# Substitutions in a minibinder against an acyl carrier protein

The target is an acyl carrier protein from Bacteroidota.

Target sequence: MYINDVKMNWEEVIEETRDFLSEEFEIDRNLILPENNLKDTLDLDSLDYVDLVVLIEENLNIKITGEDFKEIVTFGDFFKLVRKKLAL

Starting binder sequence: SRERYEKIKRLLEMIHRLVNNASTIDDAKVAANRLRELFPHLAENKEAVKVMNVYFAKIDEVIKDPNKLEEAKDILYEMIDIMYSATEEMIANL

Backbone model:
């Protein structure tokens, strides 16, 4: 699988995703754990959802819909969505 | 608040890069959707609302044609400029 013309495995995609979420939302990357609540950890409101989506689309070159986010509770749910979009 | 409007400006810059990198009409649709999702956060700027409603109708029509990518991008750049200016107006009125 290639992201920005660099081949990355799933573990590398997860770690890169944790890095840019930590940077963008200014939170400790150690809080970005599969079991942790995404909305609570990132303190998301509707503007922050746009921020999250655009950040992911730009960095991972995938397309995400608002419907994709309706069933996401934890970062684990979110990583599963990313994996699905990347066909990994 | 000022912090939220500054975030909107950064998001518009990111969406601008999405438009720059758009190579298909589907990419333009994604960018248009991001602007539509962002736009309600500027609803208190009533003049911007009037103008943007016209532009949303315009982009919705253009993106139906896969061969109109360049026209779609031109419209999207204008929309970003309008929203950026509207956001700066909101900051100035704080």
């Amino acid at each position: 699988m290639y992201i920005n013309d660099v081949k990355m495995n799933w573990e590398e995609v997860i770690e890169e995703t944790r890095d840019f979420l930590s940077e963008e939302f200014e939170i400790d990357r150690n809080l970005i754990l599969p079991e942790n609540n995404l909305k609570d950890t990132l303190d998301l409101d509707s503007l922050d959802y746009v921020d999250l989506v655009v950040l992911i689309e730009e960095n991972l070159n995938i397309k995400i819909t608002g419907e994709d986010f309706k069933e996401i509770v934890t970062f684990g749910d979110f990583f599963k969505l990313v994996r699905k979009k990347l066909a990994l | 608040s000022r912090e939220r409007y500054e975030k909107i400006k950064r998001l518009l810059e990111m969406i601008h890069r999405l438009v720059n990198n758009a190579s298909t009409i589907d990419d333009a649709k994604v960018a248009a959707n991001r602007l539509r999702e962002l736009f309600p956060h500027l609803a208190e700027n009533k003049e911007a609302v009037k103008v943007m409603n016209v532009y949303f109708a315009k982009i919705d029509e253009v993106i139906k044609d896969p061969n109109k990518l360049e026209e779609a991008k031109d419209i999207l750049y204008e929309m970003i400029d309008i929203m950026y200016s509207a956001t700066e107006e909101m900051i100035a009125n704080l």

All structures and outcomes described here are computed predictions, unverified by measurement.

## Candidate 1: p.Arg4Tyr

Problem: Is predicted binding to the target diminished in the binder's p.Arg4Tyr variant?

Solution: Yes, diminished. Position 4, in the binder's first helix, trades a positive charge for an aromatic ring. Neither version docks reliably, so contacts cannot explain the decline. The starting design remains the incumbent, the best design so far.

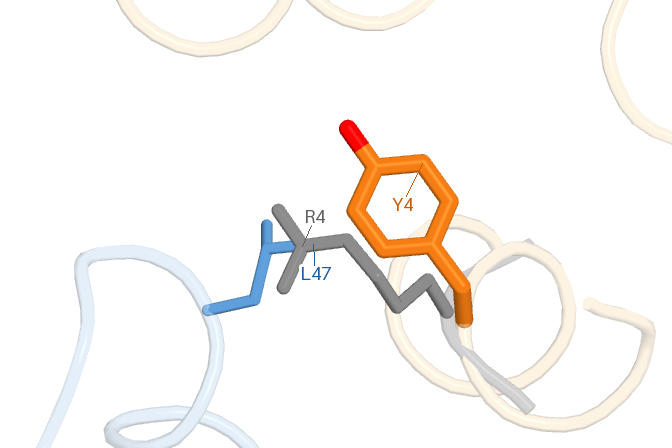
The p.Arg4Tyr site and target Leu47, with the old binder overlaid on the new pose (old side chain gray, new orange, target blue). Each close-up shows one of several predicted models, with close polar atoms joined by dashes; some don't hold up in repeat predictions, and the text doesn't count them.

## Candidate 2: p.His41Ser

Problem: Would p.His41Ser be expected to help or hurt the interaction?

Solution: Hurt. A small hydroxyl side chain replaces a ring in the binder's second helix. Placement on the target is uncertain before and after, leaving the cause unknown.

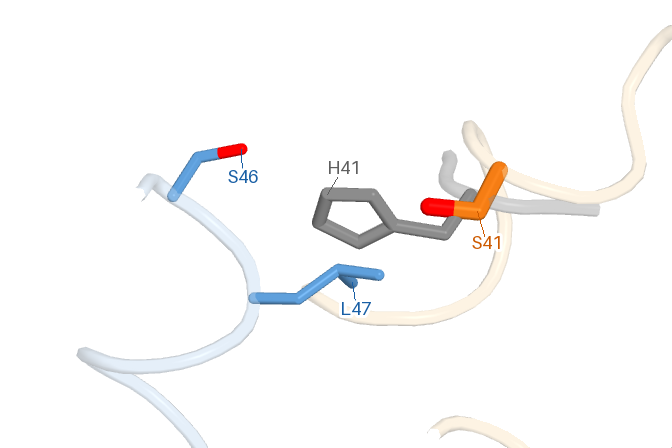
The p.His41Ser substitution with target Ser46 and Leu47.

## Candidate 3: p.Arg4Lys and p.Arg34Val

Problem: What is the predicted binding consequence of p.Arg4Lys with p.Arg34Val?

Solution: Reduced binding. Binder position 4 stays positive, while position 34 in the second helix becomes short and nonpolar. No dependable complex emerges, and the two effects cannot be separated.

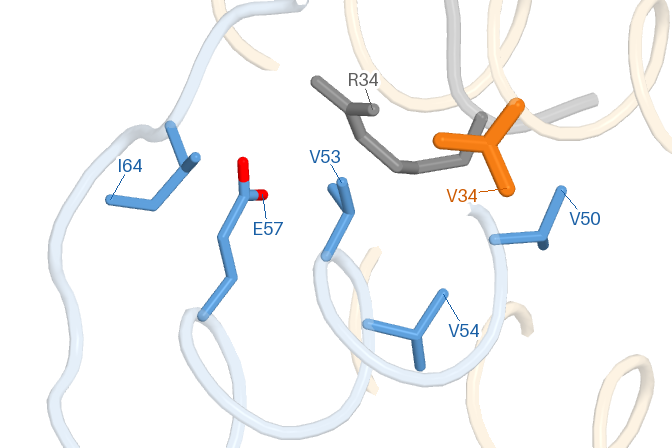
The p.Arg34Val substitution with target Val53, Val54 and Glu57.

## Candidate 4: p.Leu38Phe

Problem: In the computational model, does p.Leu38Phe tighten or loosen the complex?

Solution: It loosens the complex. The binder's second helix gains a bulkier hydrophobic group, but without a settled docking position there are no contacts to interpret.

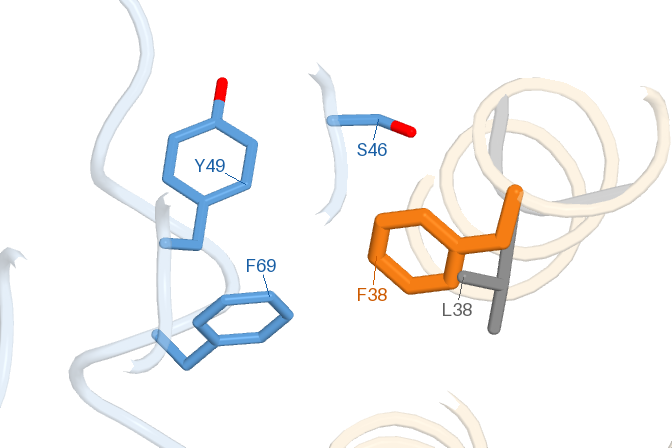
The p.Leu38Phe site with target Ser46, Tyr49 and Phe69, the old binder overlaid on the new pose.

## Candidate 5: p.Arg34Glu

Problem: Is modelled binding diminished in the p.Arg34Glu variant?

Solution: Yes, diminished. Reversing this second-helix charge might be unwelcome near such an acidic target, though neither version is placed firmly enough to tell. The starting design is still the incumbent.

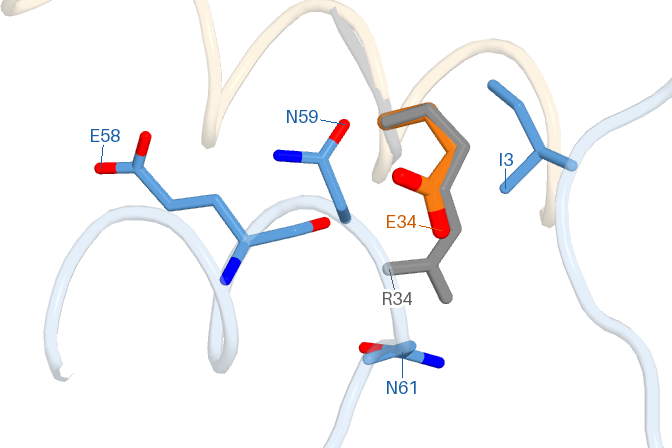
The p.Arg34Glu site with target Glu58, Asn59 and Asn61, the old binder overlaid on the new pose.

## Candidate 6: p.Val30Ser

Problem: Would p.Val30Ser help or hurt the predicted interaction?

Solution: Help, greatly. The binder now adopts a well-defined position. Its Ser30, in the second helix, hydrogen-bonds to target Glu57 and rests against target Lys63. A small hydroxyl probably suits these charged neighbours better than valine, whose side chain cannot hydrogen-bond. This candidate becomes the incumbent.

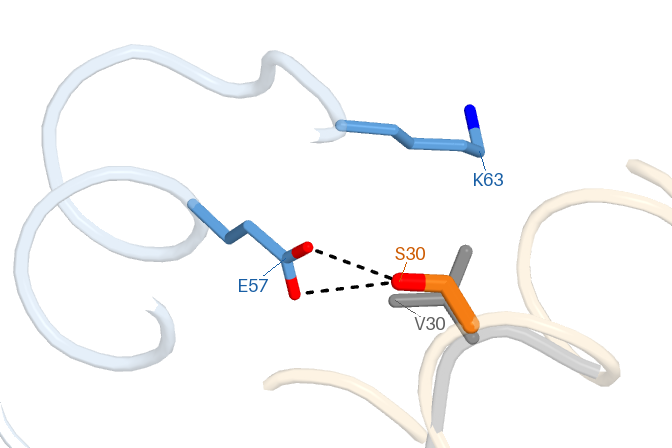
The p.Val30Ser substitution with target Glu57 and Lys63.

## Candidate 7: p.Arg4Leu and p.Arg10Ala

Problem: How would you summarise the computed binding consequence of p.Arg4Leu with p.Arg10Ala?

Solution: Sharply reduced binding. In the incumbent's first helix, Arg4 grazes target Leu47 and Arg10 forms salt bridges with target Glu24 and Asp51. With both replaced, docking becomes uncertain. Lost attraction to the acidic surface is a plausible cause.

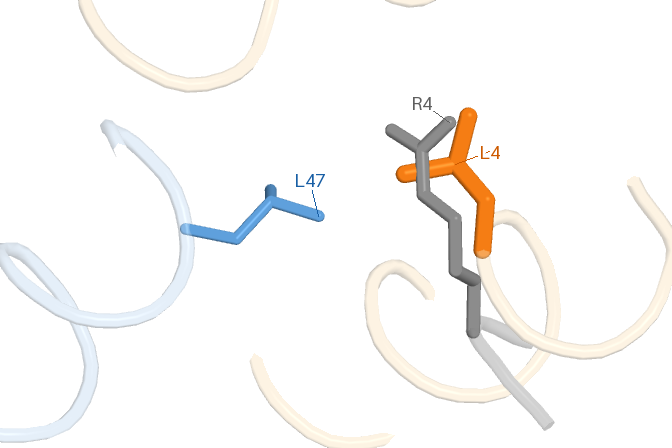
The p.Arg4Leu substitution with target Leu47.

## Candidate 8: p.Arg10Gly

Problem: Does p.Arg10Gly tighten or loosen the modelled complex?

Solution: It loosens the complex. The salt bridges from binder Arg10 to target Glu24 and Asp51 disappear, and glycine makes no lasting contact. That loss likely matters, although glycine's flexibility may also destabilise the first helix.

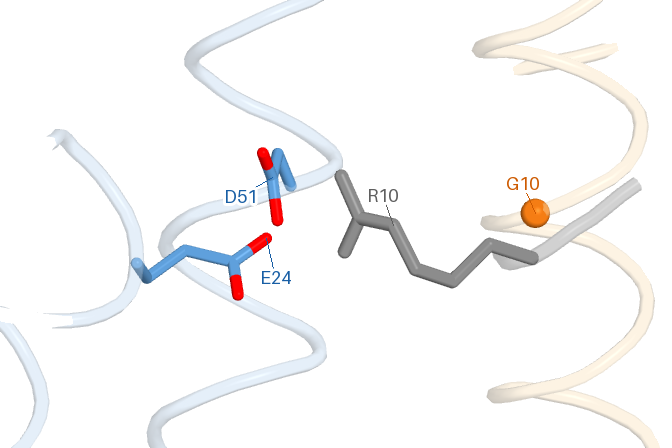
The p.Arg10Gly substitution with target Glu24 and Asp51.

## Candidate 9: p.Leu11Asn

Problem: Is binding expected to diminish in the p.Leu11Asn variant?

Solution: Yes, severely. Leu11, in the binder's first helix, lies against target Leu47 and Asp51; with asparagine, the binder has no reliable placement. A polar amide is costly to bury and probably makes a poor partner for the target's leucine.

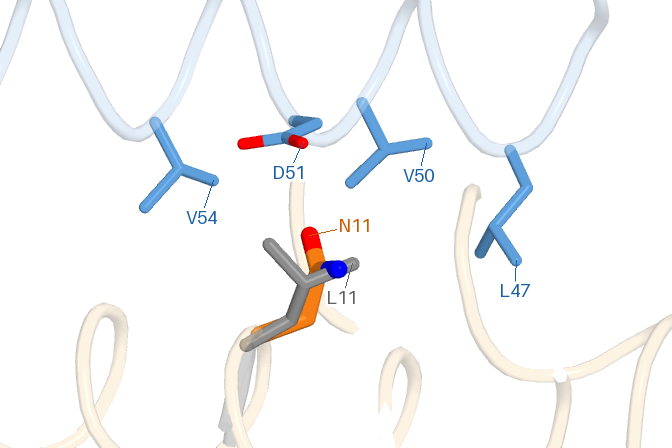
The p.Leu11Asn variant overlaid on the earlier pose, with target Leu47, Val50, Asp51 and Val54.

## Candidate 10: p.Ile59Phe

Problem: Would p.Ile59Phe help or hurt the modelled interaction?

Solution: Neither, really. Position 59 sits in the binder's third helix, where neither isoleucine nor phenylalanine keeps in touch with the target. The incumbent stays.

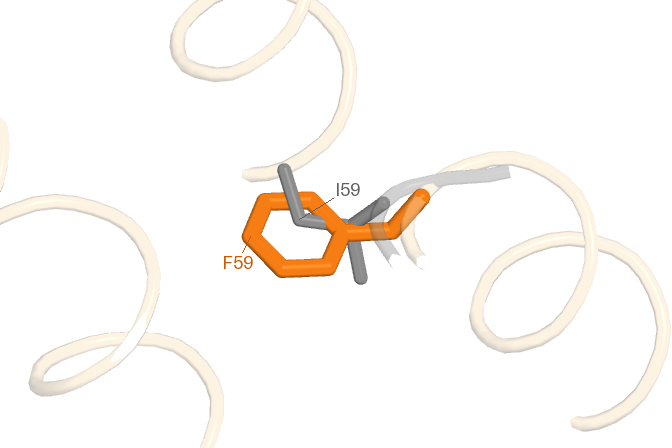
The p.Ile59Phe substitution, with no target residue near enough to draw.

## Candidate 11: p.Asp27Gln and p.Leu38Met

Problem: What binding consequence is predicted for p.Asp27Gln with p.Leu38Met?

Solution: Greatly reduced binding. In the incumbent's second helix, Asp27 forms a salt bridge with target Lys63, while Leu38 only brushes target Leu47 and Val50. The variant no longer docks convincingly. Losing the charge pair could be responsible, but neither substitution is tested alone.

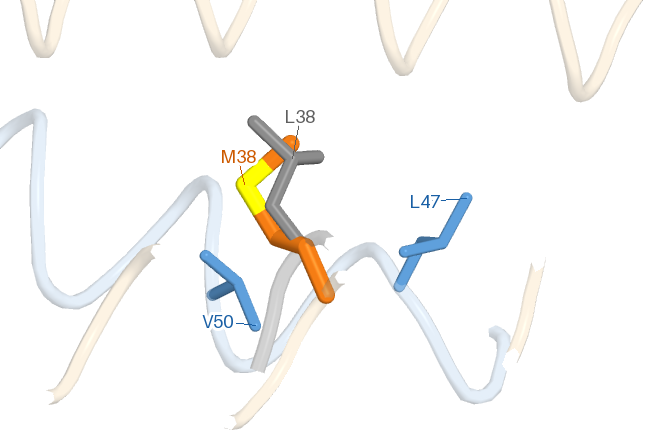
The p.Leu38Met substitution with target Leu47 and Val50.

## Candidate 12: p.Arg34Tyr

Problem: In the model, does p.Arg34Tyr tighten or loosen the complex?

Solution: It tightens the complex. Binder Arg34 lies across target Val53 and Val54 and forms a salt bridge with Glu57. Tyrosine keeps both valine contacts and hydrogen-bonds to that glutamate; its ring may cover the hydrophobic patch better.

Elsewhere, binder Glu37 meets target Val50, binder His41 stops packing against target Ser46, and binder Asp27 approaches the similarly charged target Glu57. The new incumbent carries p.Val30Ser and p.Arg34Tyr.

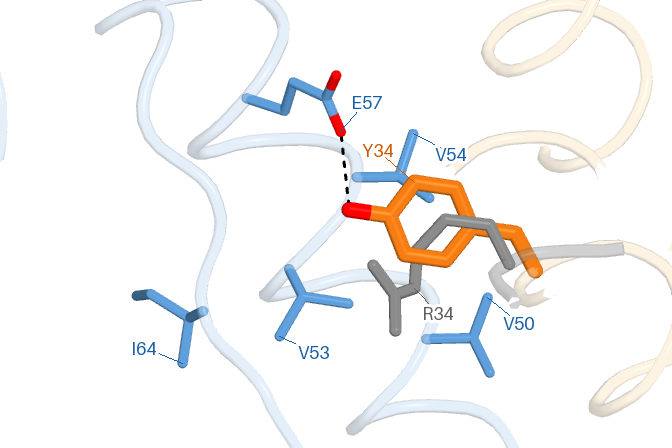
The p.Arg34Tyr substitution with target Val50, Val53, Val54 and Glu57.

## Candidate 13: p.Leu11Ile and p.Asn21Arg

Problem: Is predicted binding diminished by p.Leu11Ile with p.Asn21Arg?

Solution: No; it is greatly enhanced. Both lie in the binder's first helix. Leu11 contacts only target Asp51 in the incumbent, whereas Ile11 also reaches Leu47. Asn21 has no steady partner, whereas the longer Arg21 hydrogen-bonds to the backbone of target Glu57 and Glu58 and leans on the latter. Better hydrophobic fit, the new hydrogen bonds or both could account for the gain.

Binder Met14 and His41 also gain packing against target Glu58 and Ser46, respectively. Target Asp51 loses its packing with binder Lys7 and its salt bridge with Arg10, and binder Glu37 leaves target Val50. Both substitutions join the incumbent.

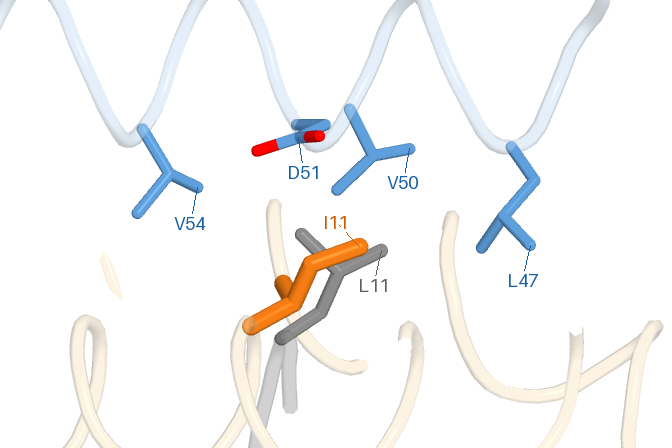
The p.Leu11Ile substitution with target Leu47, Val50, Asp51 and Val54.

## Candidate 14: p.Ser30Val and p.Tyr34Lys

Problem: Would p.Ser30Val with p.Tyr34Lys help or hurt the computed interaction?

Solution: Hurt, badly. Binder Val30 still touches target Lys63 but lacks serine's hydrogen bond to Glu57. Binder Lys34 retains the contacts with target Val53 and Val54, replaces tyrosine's hydrogen bond to Glu57 with a salt bridge, and hydrogen-bonds to the backbone of target Ile64.

Binder Ile11 gains target Val54 and binder Asp27 moves clear of target Glu57, but binder His41 loses its hydrogen bond to target Ser46. The gains apparently cannot offset removing Ser30 and Tyr34, each favored earlier, though their shares here are unknown. The incumbent stays.

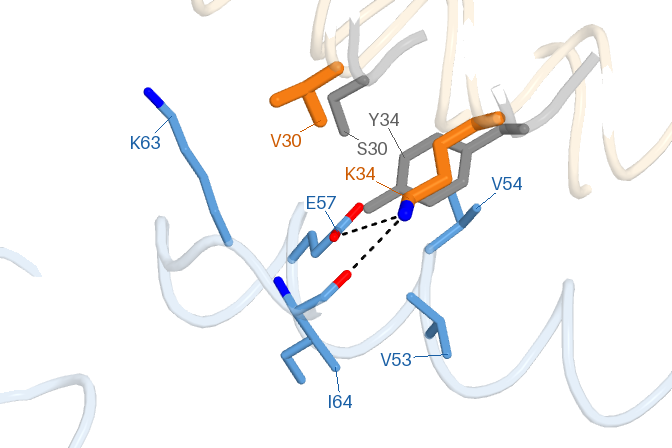
The p.Tyr34Lys and p.Ser30Val substitutions with target Val53, Val54, Glu57, Lys63 and Ile64.

## Candidate 15: p.Ile63Ala

Problem: In brief, what is the expected binding consequence of p.Ile63Ala?

Solution: Essentially unaltered binding. This position in the binder's third helix makes no persistent target contact with either side chain, which probably explains the tolerance. The substitution is not carried forward.

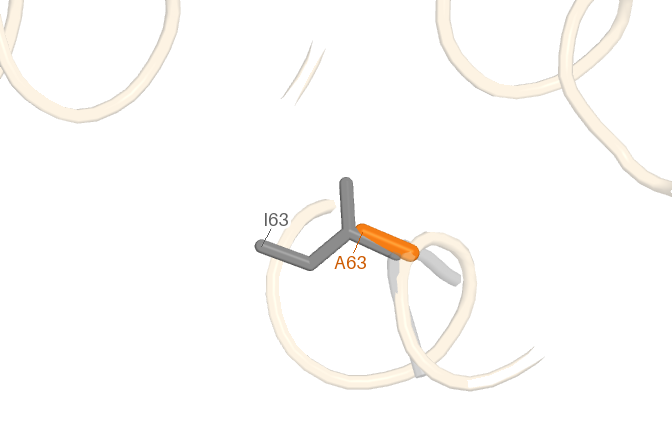
The p.Ile63Ala substitution, with no target residue close enough to show.

## Candidate 16: p.Lys7Asn

Problem: Does p.Lys7Asn tighten or loosen the predicted complex?

Solution: It loosens the complex. Lys7, in the binder's first helix, runs alongside target Leu47 and forms salt bridges with Asp48 and Asp51. The shorter, neutral asparagine merely skims Leu47, suggesting that this site rewards both reach and positive charge.

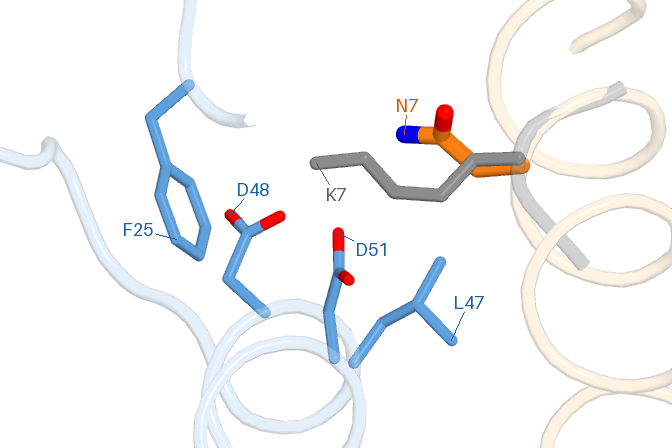
The p.Lys7Asn substitution with target Phe25, Leu47, Asp48 and Asp51.

## Candidate 17: p.Met14Phe and p.Ser30Val

Problem: Is computed binding diminished by p.Met14Phe with p.Ser30Val?

Solution: Yes, markedly. In the incumbent, first-helix Met14 nestles against target Val54, Leu55 and Glu58, while Ser30 hydrogen-bonds to target Glu57 and touches Lys63. The variant has no trustworthy placement. A rigid ring may fit less well than flexible methionine, but losing serine could suffice, so phenylalanine's own effect is unresolved.

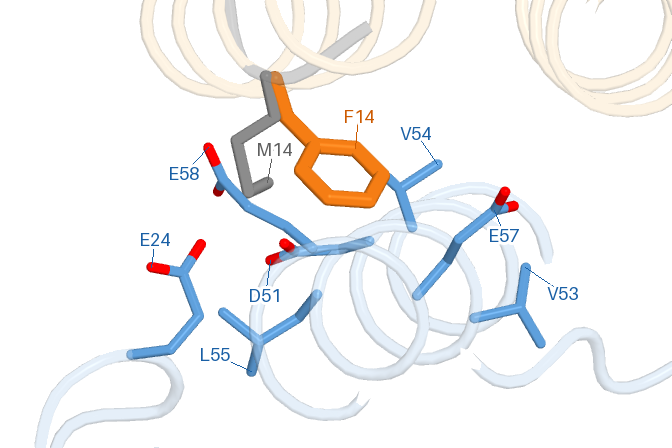
The p.Met14Phe site overlaid on the earlier pose, with target Val54, Leu55, Glu57 and Glu58.

## What the target wants from a binder

The best design overall is candidate 13, carrying p.Leu11Ile, p.Asn21Arg, p.Val30Ser and p.Arg34Tyr. It has a confidently modelled interface and is predicted to bind far better than the start.

Final binder sequence: SRERYEKIKRILEMIHRLVNRASTIDDAKSAANYLRELFPHLAENKEAVKVMNVYFAKIDEVIKDPNKLEEAKDILYEMIDIMYSATEEMIANL

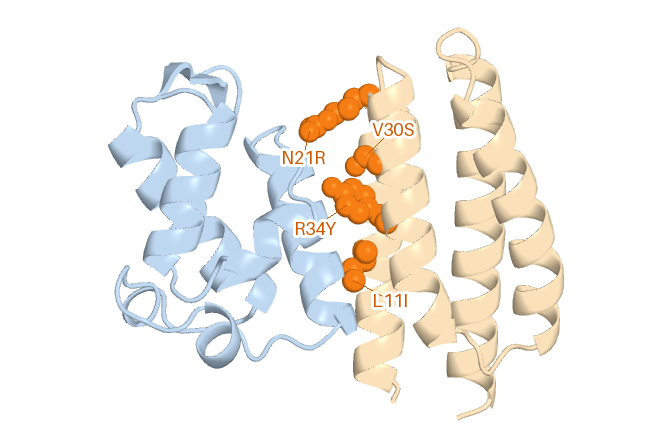
The final complex, with the target pale blue, the binder pale orange and side chains that differ from the start as orange spheres.

The predictions favor a binder whose first two helices cover the target's hydrophobic strip, from Leu47 to Leu55, and complement the surrounding charges. Binder Ile8, Ile11, Met14 and Ile15 supply nonpolar packing, while Tyr34 combines a ring over target Val53 and Val54 with a hydrogen bond to Glu57.

Around that core, they favor a small hydroxyl at binder position 30 for target Glu57 and a long, positive side chain at position 7 for target Asp48 and Asp51. The best model also pairs binder Arg4, Arg17 and Asp27 with target Asp45, Glu58 and Lys63, respectively. Binder Arg21 grips the target's backbone at one end, and binder His41 meets target Ser46 at the other.

The predictions argue against valine at binder position 30, a polar amide at 11, and stripping positive charge from the first helix, although Arg10 is not among the final contacts. The substitutions tried at positions 59 and 63, away from the interface, make little predicted difference.